Reading a series of nanobody mutants against a SCAN box domain-containing protein

The target is a SCAN box domain-containing protein from Lophotrochozoa, or possibly one domain of it: MAQSCPEREMQCVTHWFKSWSPFQKQDFLKDLLDKLVPNNIDSLFDSMKSLGVSDRLPSIFQCQLKLFSEWFSEWSDAERNDFLLKLRVVDSDFVNRFEEEAHKLTSLAPT

The starting binder is a 119-residue nanobody: QLQLVESGGGLVQPGGSLRLSCEASGFDFSVSLMYWYRQAPGKQRELVAFIGTGGSTDYADSVKGRFTISRDNAKNTVYLQMNSLRPEDTAIYYCVTINLFSGGGPAYWGKGTPVTVSS

A model of the two together, with the target as the first chain:
Amino acid sequence: MAQSCPEREMQCVTHWFKSWSPFQKQDFLKDLLDKLVPNNIDSLFDSMKSLGVSDRLPSIFQCQLKLFSEWFSEWSDAERNDFLLKLRVVDSDFVNRFEEEAHKLTSLAPT
Amino acid sequence: QLQLVESGGGLVQPGGSLRLSCEASGFDFSVSLMYWYRQAPGKQRELVAFIGTGGSTDYADSVKGRFTISRDNAKNTVYLQMNSLRPEDTAIYYCVTINLFSGGGPAYWGKGTPVTVSS
Repeated sequence: MAQSCPEREMQCVTHWFKSWSPFQKQDFLKDLLDKLVPNNIDSLFDSMKSLGVSDRLPSIFQCQLKLFSEWFSEWSDAERNDFLLKLRVVDSDFVNRFEEEAHKLTSLAPT
Repeated sequence: QLQLVESGGGLVQPGGSLRLSCEASGFDFSVSLMYWYRQAPGKQRELVAFIGTGGSTDYADSVKGRFTISRDNAKNTVYLQMNSLRPEDTAIYYCVTINLFSGGGPAYWGKGTPVTVSS
């Protein structure tokens, strides 16, 4: 009956998400969208360039995004989809925006 | 085993209406993004309509105001209501689901249902 490791990680991220500002949620949206594009050659580099060039210590939010990214990379596809379900319970408008932006990234290209 | 089965296509006159259905099985439909795509002879496949898990929608400009996508999660079915049909809507219509986190790109496609609009 113990919660799985991914289940605890999802609860942790959803708890953080509830405390994030609208600007932090927007940054999280971009980070989540970047995870959809496995062949986005320098998307990770561009994100780290904007975040990691600072001469300051990373913020708590930046640490939270890094942990999320590490956890997300280990989740199965089923666990990733379950995370979206949990996130929808917390903020359905955010998930609607994510799906709208994701659809535009994966929609019709000439083939 | 994942399946997408389209139905409801056929021959219809310009100005007519058709309702396409796509019955899904073998995956969790309620958390899946669903699409209708179409391909006319000699043309590239094109997006027709999108519906998100919460019911948000988007449409190709060429069909806005004429086509309506909807879903019924209890029946694992997505629909495309096509009104005011035109000859340029003639195509094979495909039901599509995309696995967002398995790498993007190719999704699972149905076999398609043909729609012909001619007088």

The site is mostly helical. It combines nonpolar target residues, including L36, F72, L84, L85 and F98, with polar and charged ones, including D77, R80, N81, R88, E99, E100 and H103. All three binding loops of the nanobody, CDR1, CDR2 and CDR3, reach this surface. Numbering runs sequentially along each chain and follows no antibody scheme.

No experiments stand behind these structures or outcomes; all are computed predictions. Each mutant is made from, and compared with, the parent sequence, meaning the best design so far.

The first mutant changes S to R at position 30 in CDR1, where serine has no consistent contact with the target. Owing to this change, the complex is predicted to strengthen. R30 only grazes target L85, which hardly explains the gain. R30 enters the parent sequence.

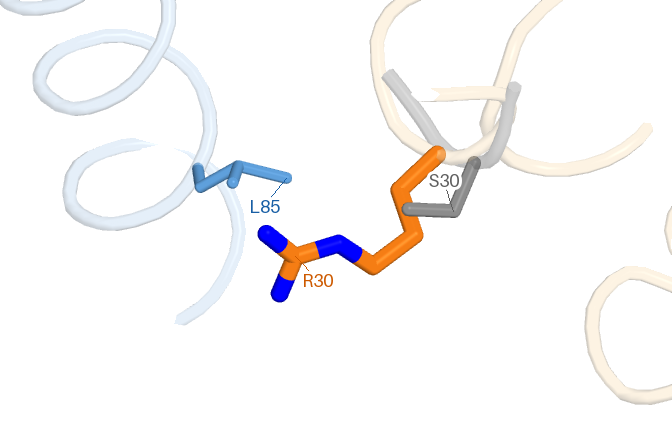
S to R at position 30 beside target L85, with the old side chain gray, the new one orange and target residues blue. These views use one predicted model apiece and draw its polar contacts as dashes; the text follows the consensus of the predictions, so the two can differ.

Next comes T to S at position 53 in CDR2. The threonine hydrogen-bonds to target R88 and E99, and also meets E99 through packing and a backbone hydrogen bond. The serine variant gains predicted affinity. It keeps those bonds without the packing, while binder S102 gains a hydrogen bond to target D77. Dropping the methyl group may let the hydroxyl fit more easily. S53 is carried forward.

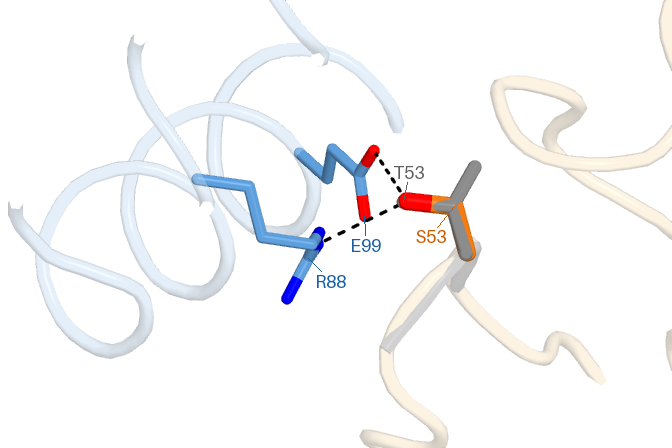
T to S at position 53, with target R88 and E99.

S to R at position 53 replaces that serine, the partner of target R88 and E99. Here is what the change does: it sharply lowers predicted affinity. No reliable binding arrangement emerges, possibly because arginine is too long and brings positive charge near target R88. The parent sequence keeps S53.

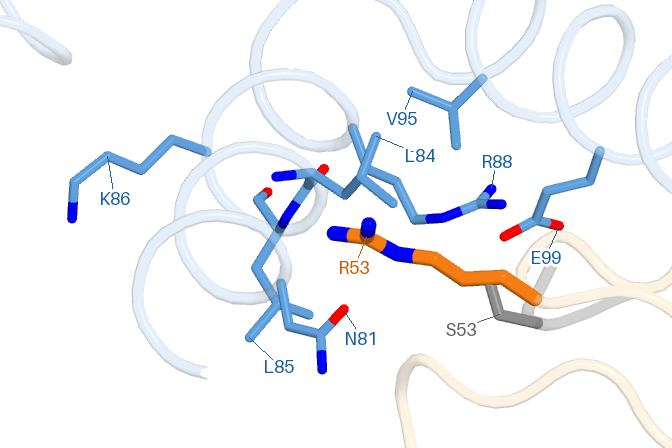
S to R at position 53, overlaid on the earlier pose near target L85, R88 and E99.

In CDR3, L to V at position 100 shortens a side chain that rests against target L36. With this mutant, binding is expected to decrease relative to the parent sequence. Valine still touches target L36 but perhaps fills the space less completely, and leucine stays.

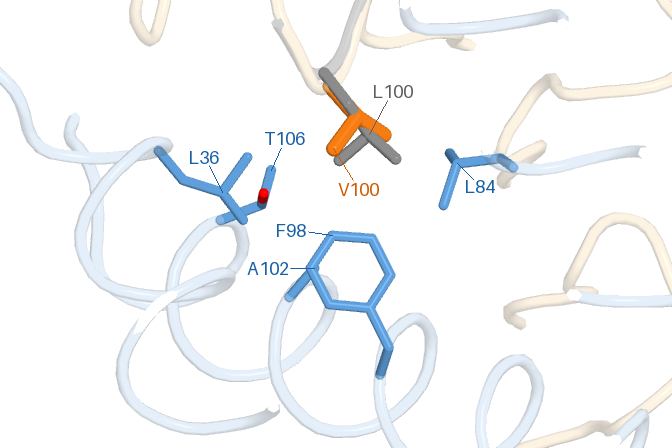
L to V at position 100, among target L36, F98 and A102.

One mutant pairs V to S at position 31 in CDR1 with S to T at position 53. The valine lies against target N81 and L85, and the serine bonds to target R88 and E99. Together, the changes may render the binder far less potent, according to the prediction. S31 retains only the contact with target L85, which binder R30 loses, while T53 keeps the hydrogen bonds. Reduced nonpolar packing plausibly adds to threonine's earlier disadvantage, but position 31 is not tested alone. Neither change is kept.

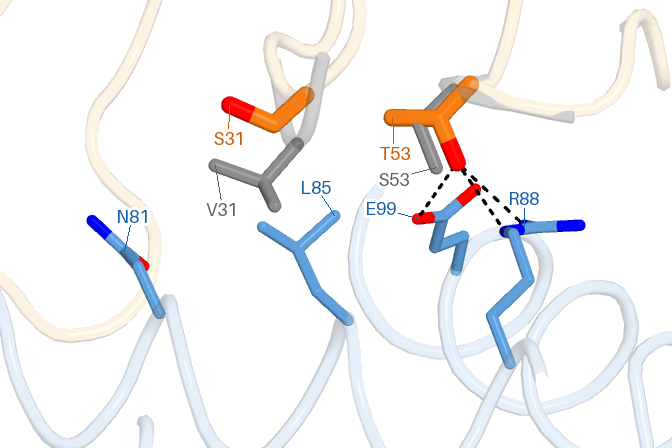
V to S at position 31 and S to T at position 53, with target N81, L85, R88 and E99.

L to Y at position 33 alters a CDR1 residue that leans on target E99. Owing to this change, the modelled complex weakens greatly. The mutant has no dependable placement on the target, suggesting too little room for a rigid aromatic ring. L33 remains.

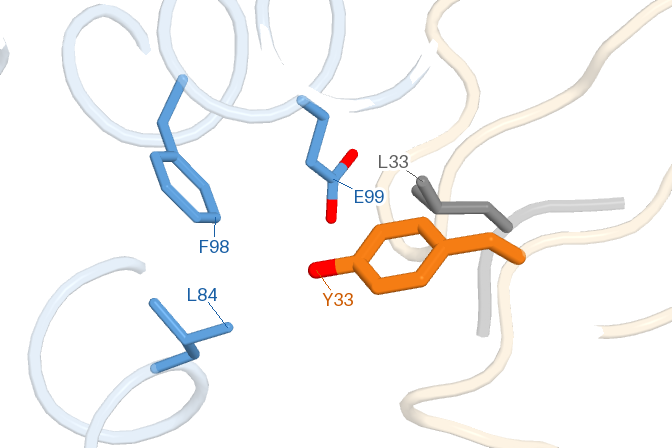
L to Y at position 33, near target L84, F98 and E99.

I to R at position 98 replaces a CDR3 residue in contact with target T106. This variant roughly keeps its predicted affinity. Arginine preserves the contact and adds a hydrogen bond to the same threonine, a benefit perhaps offset by stripping water from a charged group. The change is not adopted.

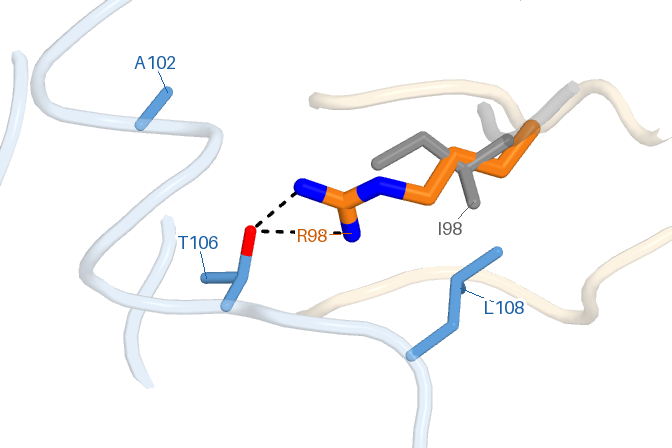
I to R at position 98, with target A102, T106 and L108.

S to P at position 53 exchanges the serine bonded to target R88 and E99 for a cyclic residue. The effect on this binder is a steep fall in computed affinity. Proline touches target E99, but the hydrogen bonds vanish, as does the one from binder S102 to target D77. Its lack of both a hydroxyl and a backbone NH is a likely cause. Serine stays.

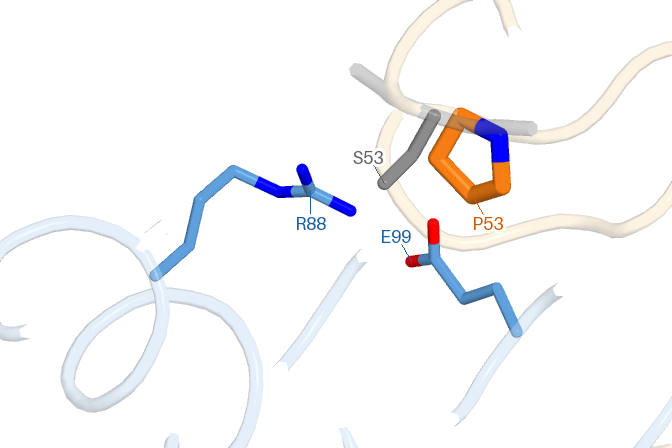
S to P at position 53, facing target R88 and E99.

Another mutant combines Y to F at position 35 in CDR1 with F to D at position 101 in CDR3. The tyrosine contacts target H103, and the phenylalanine nestles among target L36, F72, R80, L84 and F98. Once both changes are made, binding is expected to drop far below that of the parent sequence. The binder adopts a different pose, with F35 against target P58 and D101 in a backbone hydrogen bond with target H15. This mutant alone cannot divide the blame, and both changes are dropped.

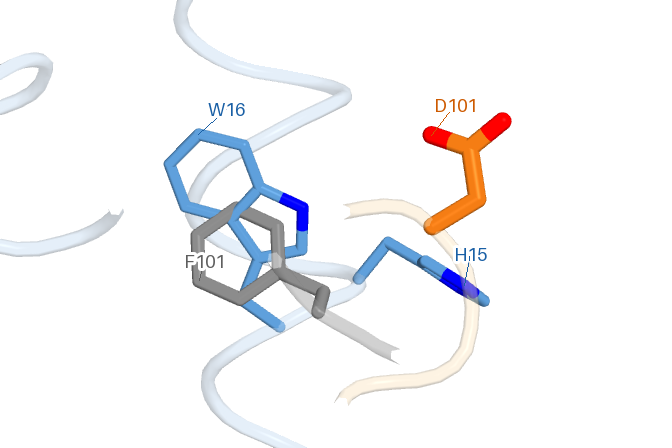
F to D at position 101 near target H15 and W16, with the old binder overlaid on the new pose.

N to S at position 99 shortens a CDR3 residue that hydrogen-bonds to target D77. The change is predicted to leave the binder about equally potent. Serine makes no lasting target contact, so that bond probably contributes little. The parent sequence retains N99.

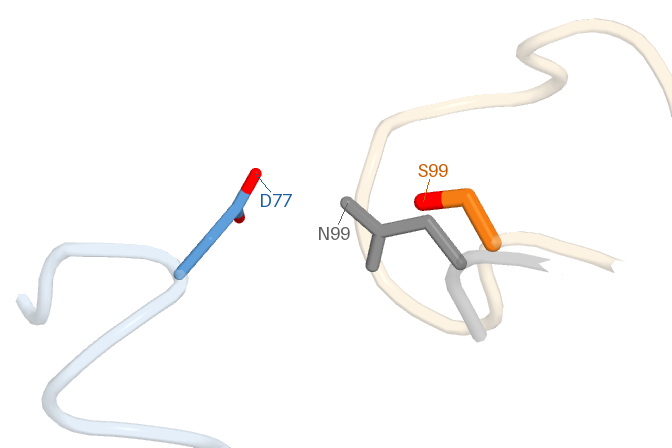
N to S at position 99, beside target D77.

F to I at position 101 replaces the ring lying among target L36, F72, R80, L84 and F98. With isoleucine, the modelled complex stays about as strong as before. I101 touches only target D77 and R80, and binder L100 shifts from target L36 to A102. The contacts do not explain why so much lost packing costs so little. F101 is retained.

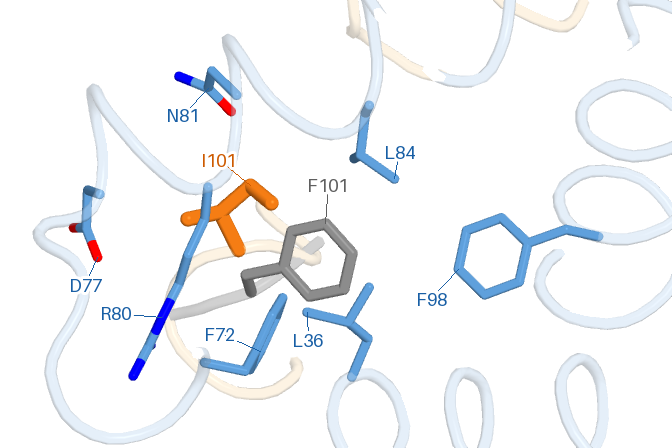
F to I at position 101, with target L36, F72, D77, R80, L84 and F98.

G to E at position 52 adds a side chain in CDR2, where glycine just brushes target E99. This variant loses much of its predicted affinity. No convincing pose is found, plausibly because glutamate crowds the interface and repels target E99 and E100. Glycine stays.

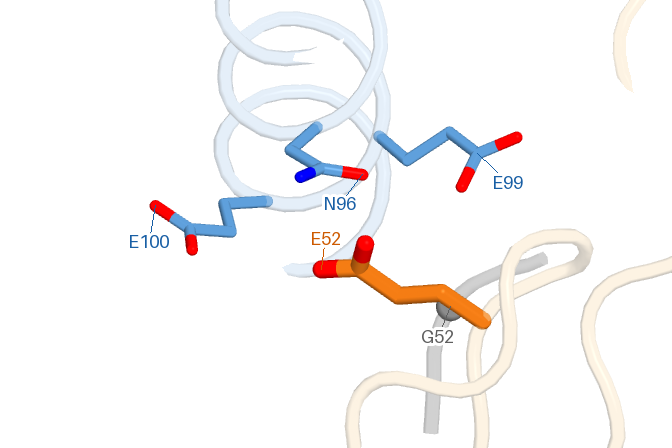
G to E at position 52, near target N96, E99 and E100.

F to D at position 101 now appears alone, replacing the ring that meets target L36, F72, R80, L84 and F98. Here is what it does: it lowers predicted affinity severely. The binder finds no well-defined position, probably because burying a carboxylate in a largely nonpolar pocket is costly. This change could therefore account for the earlier double mutant's loss, and it is again discarded.

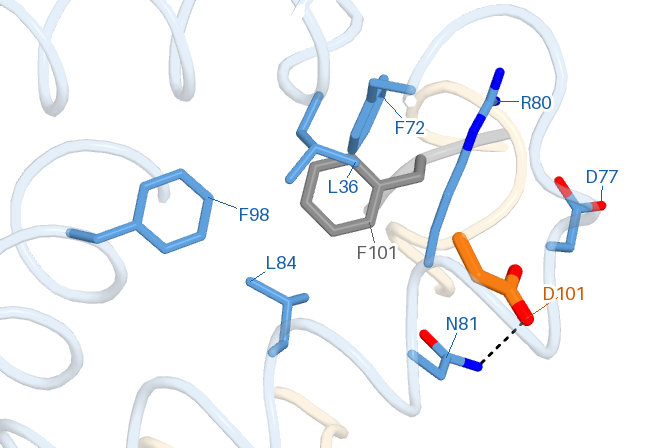
F to D at position 101, among target L36, F72, R80, L84 and F98.

S to N at position 32 in CDR1 comes together with S to I at position 56 in CDR2. The first serine has no regular target partner, and the second touches target E100. For this mutant, binding is expected to increase relative to the parent sequence. N32 also lacks a partner, whereas I56 spans target N96 and E100. Elsewhere, binder N99 bonds to target N81 and binder L100 reaches target F98 and A102, though binder S102 loses its bond to target D77. Broader packing may explain the gain, but neither change is isolated. Both are carried forward.

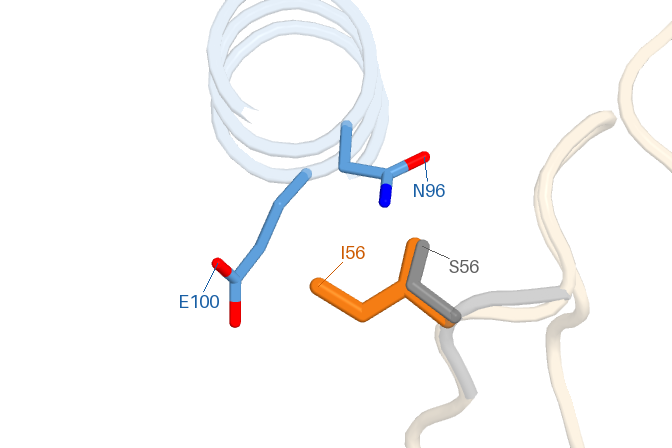
S to I at position 56, with target N96 and E100.

D to S at position 58 alters a CDR2 residue that lies against target H103 and hydrogen-bonds to it. The prediction is that this renders the binder less potent. Serine scarcely reaches the histidine, suggesting that aspartate's length or charge matters. D58 stays.

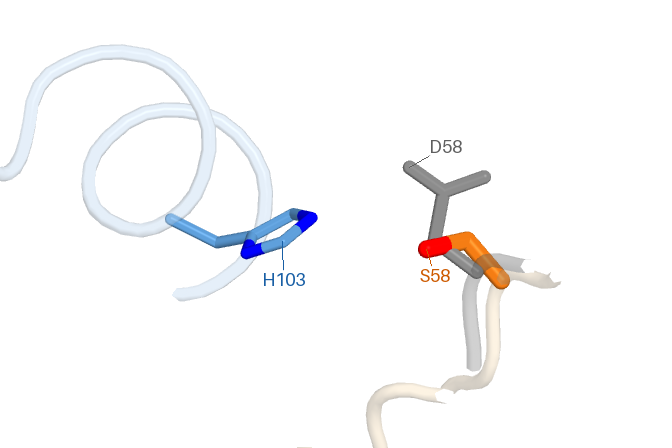
D to S at position 58, beside target H103.

F to M at position 101 puts a flexible chain where the ring contacts target L36, F72, R80, L84 and F98. After this change, the computed complex holds about as well as before. Methionine reaches all those target residues plus N81, so aromaticity appears unnecessary. The parent sequence is unchanged.

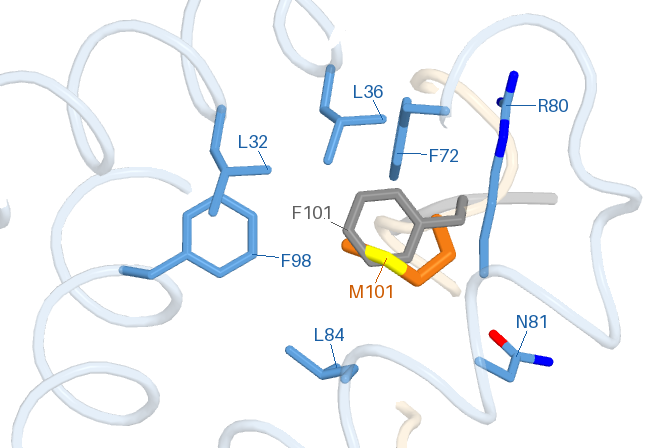
F to M at position 101, with target L36, F72, R80, N81, L84 and F98.

The best design overall carries S to R at position 30, S to N at position 32, T to S at position 53 and S to I at position 56. It is predicted to bind far better than the start, with a confidently modelled interface: QLQLVESGGGLVQPGGSLRLSCEASGFDFRVNLMYWYRQAPGKQRELVAFIGSGGITDYADSVKGRFTISRDNAKNTVYLQMNSLRPEDTAIYYCVTINLFSGGGPAYWGKGTPVTVSS

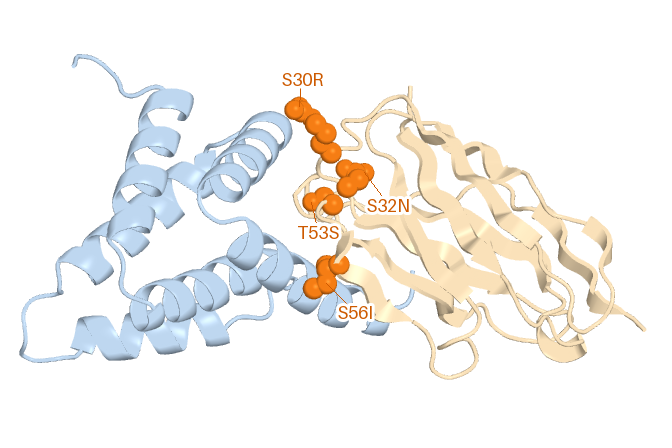
The final complex, with the target pale blue, the binder pale orange and side chains that differ from the start as orange spheres.

Against this target, the predictions favor a nonpolar CDR3 anchor and a compact, hydrogen-bonding CDR2. Binder position 101 needs a hydrophobic side chain facing the pocket around target L36, F72, L84 and F98, with phenylalanine, methionine and isoleucine faring similarly. Next to it, leucine is preferred to valine at position 100. Serine suits position 53, where it bonds to target R88 and E99, and aspartate suits position 58, opposite target H103. Binder R30 is also favored, as are V31 and the pairing of N32 with I56, although the evidence for those three comes from double mutants. Positions 98 and 99 tolerate the changes tried. The predictions argue most strongly against aspartate at 101, glutamate at 52, arginine or proline at 53, and tyrosine at 33, so the binder residues closest around target E99 are best left without added bulk.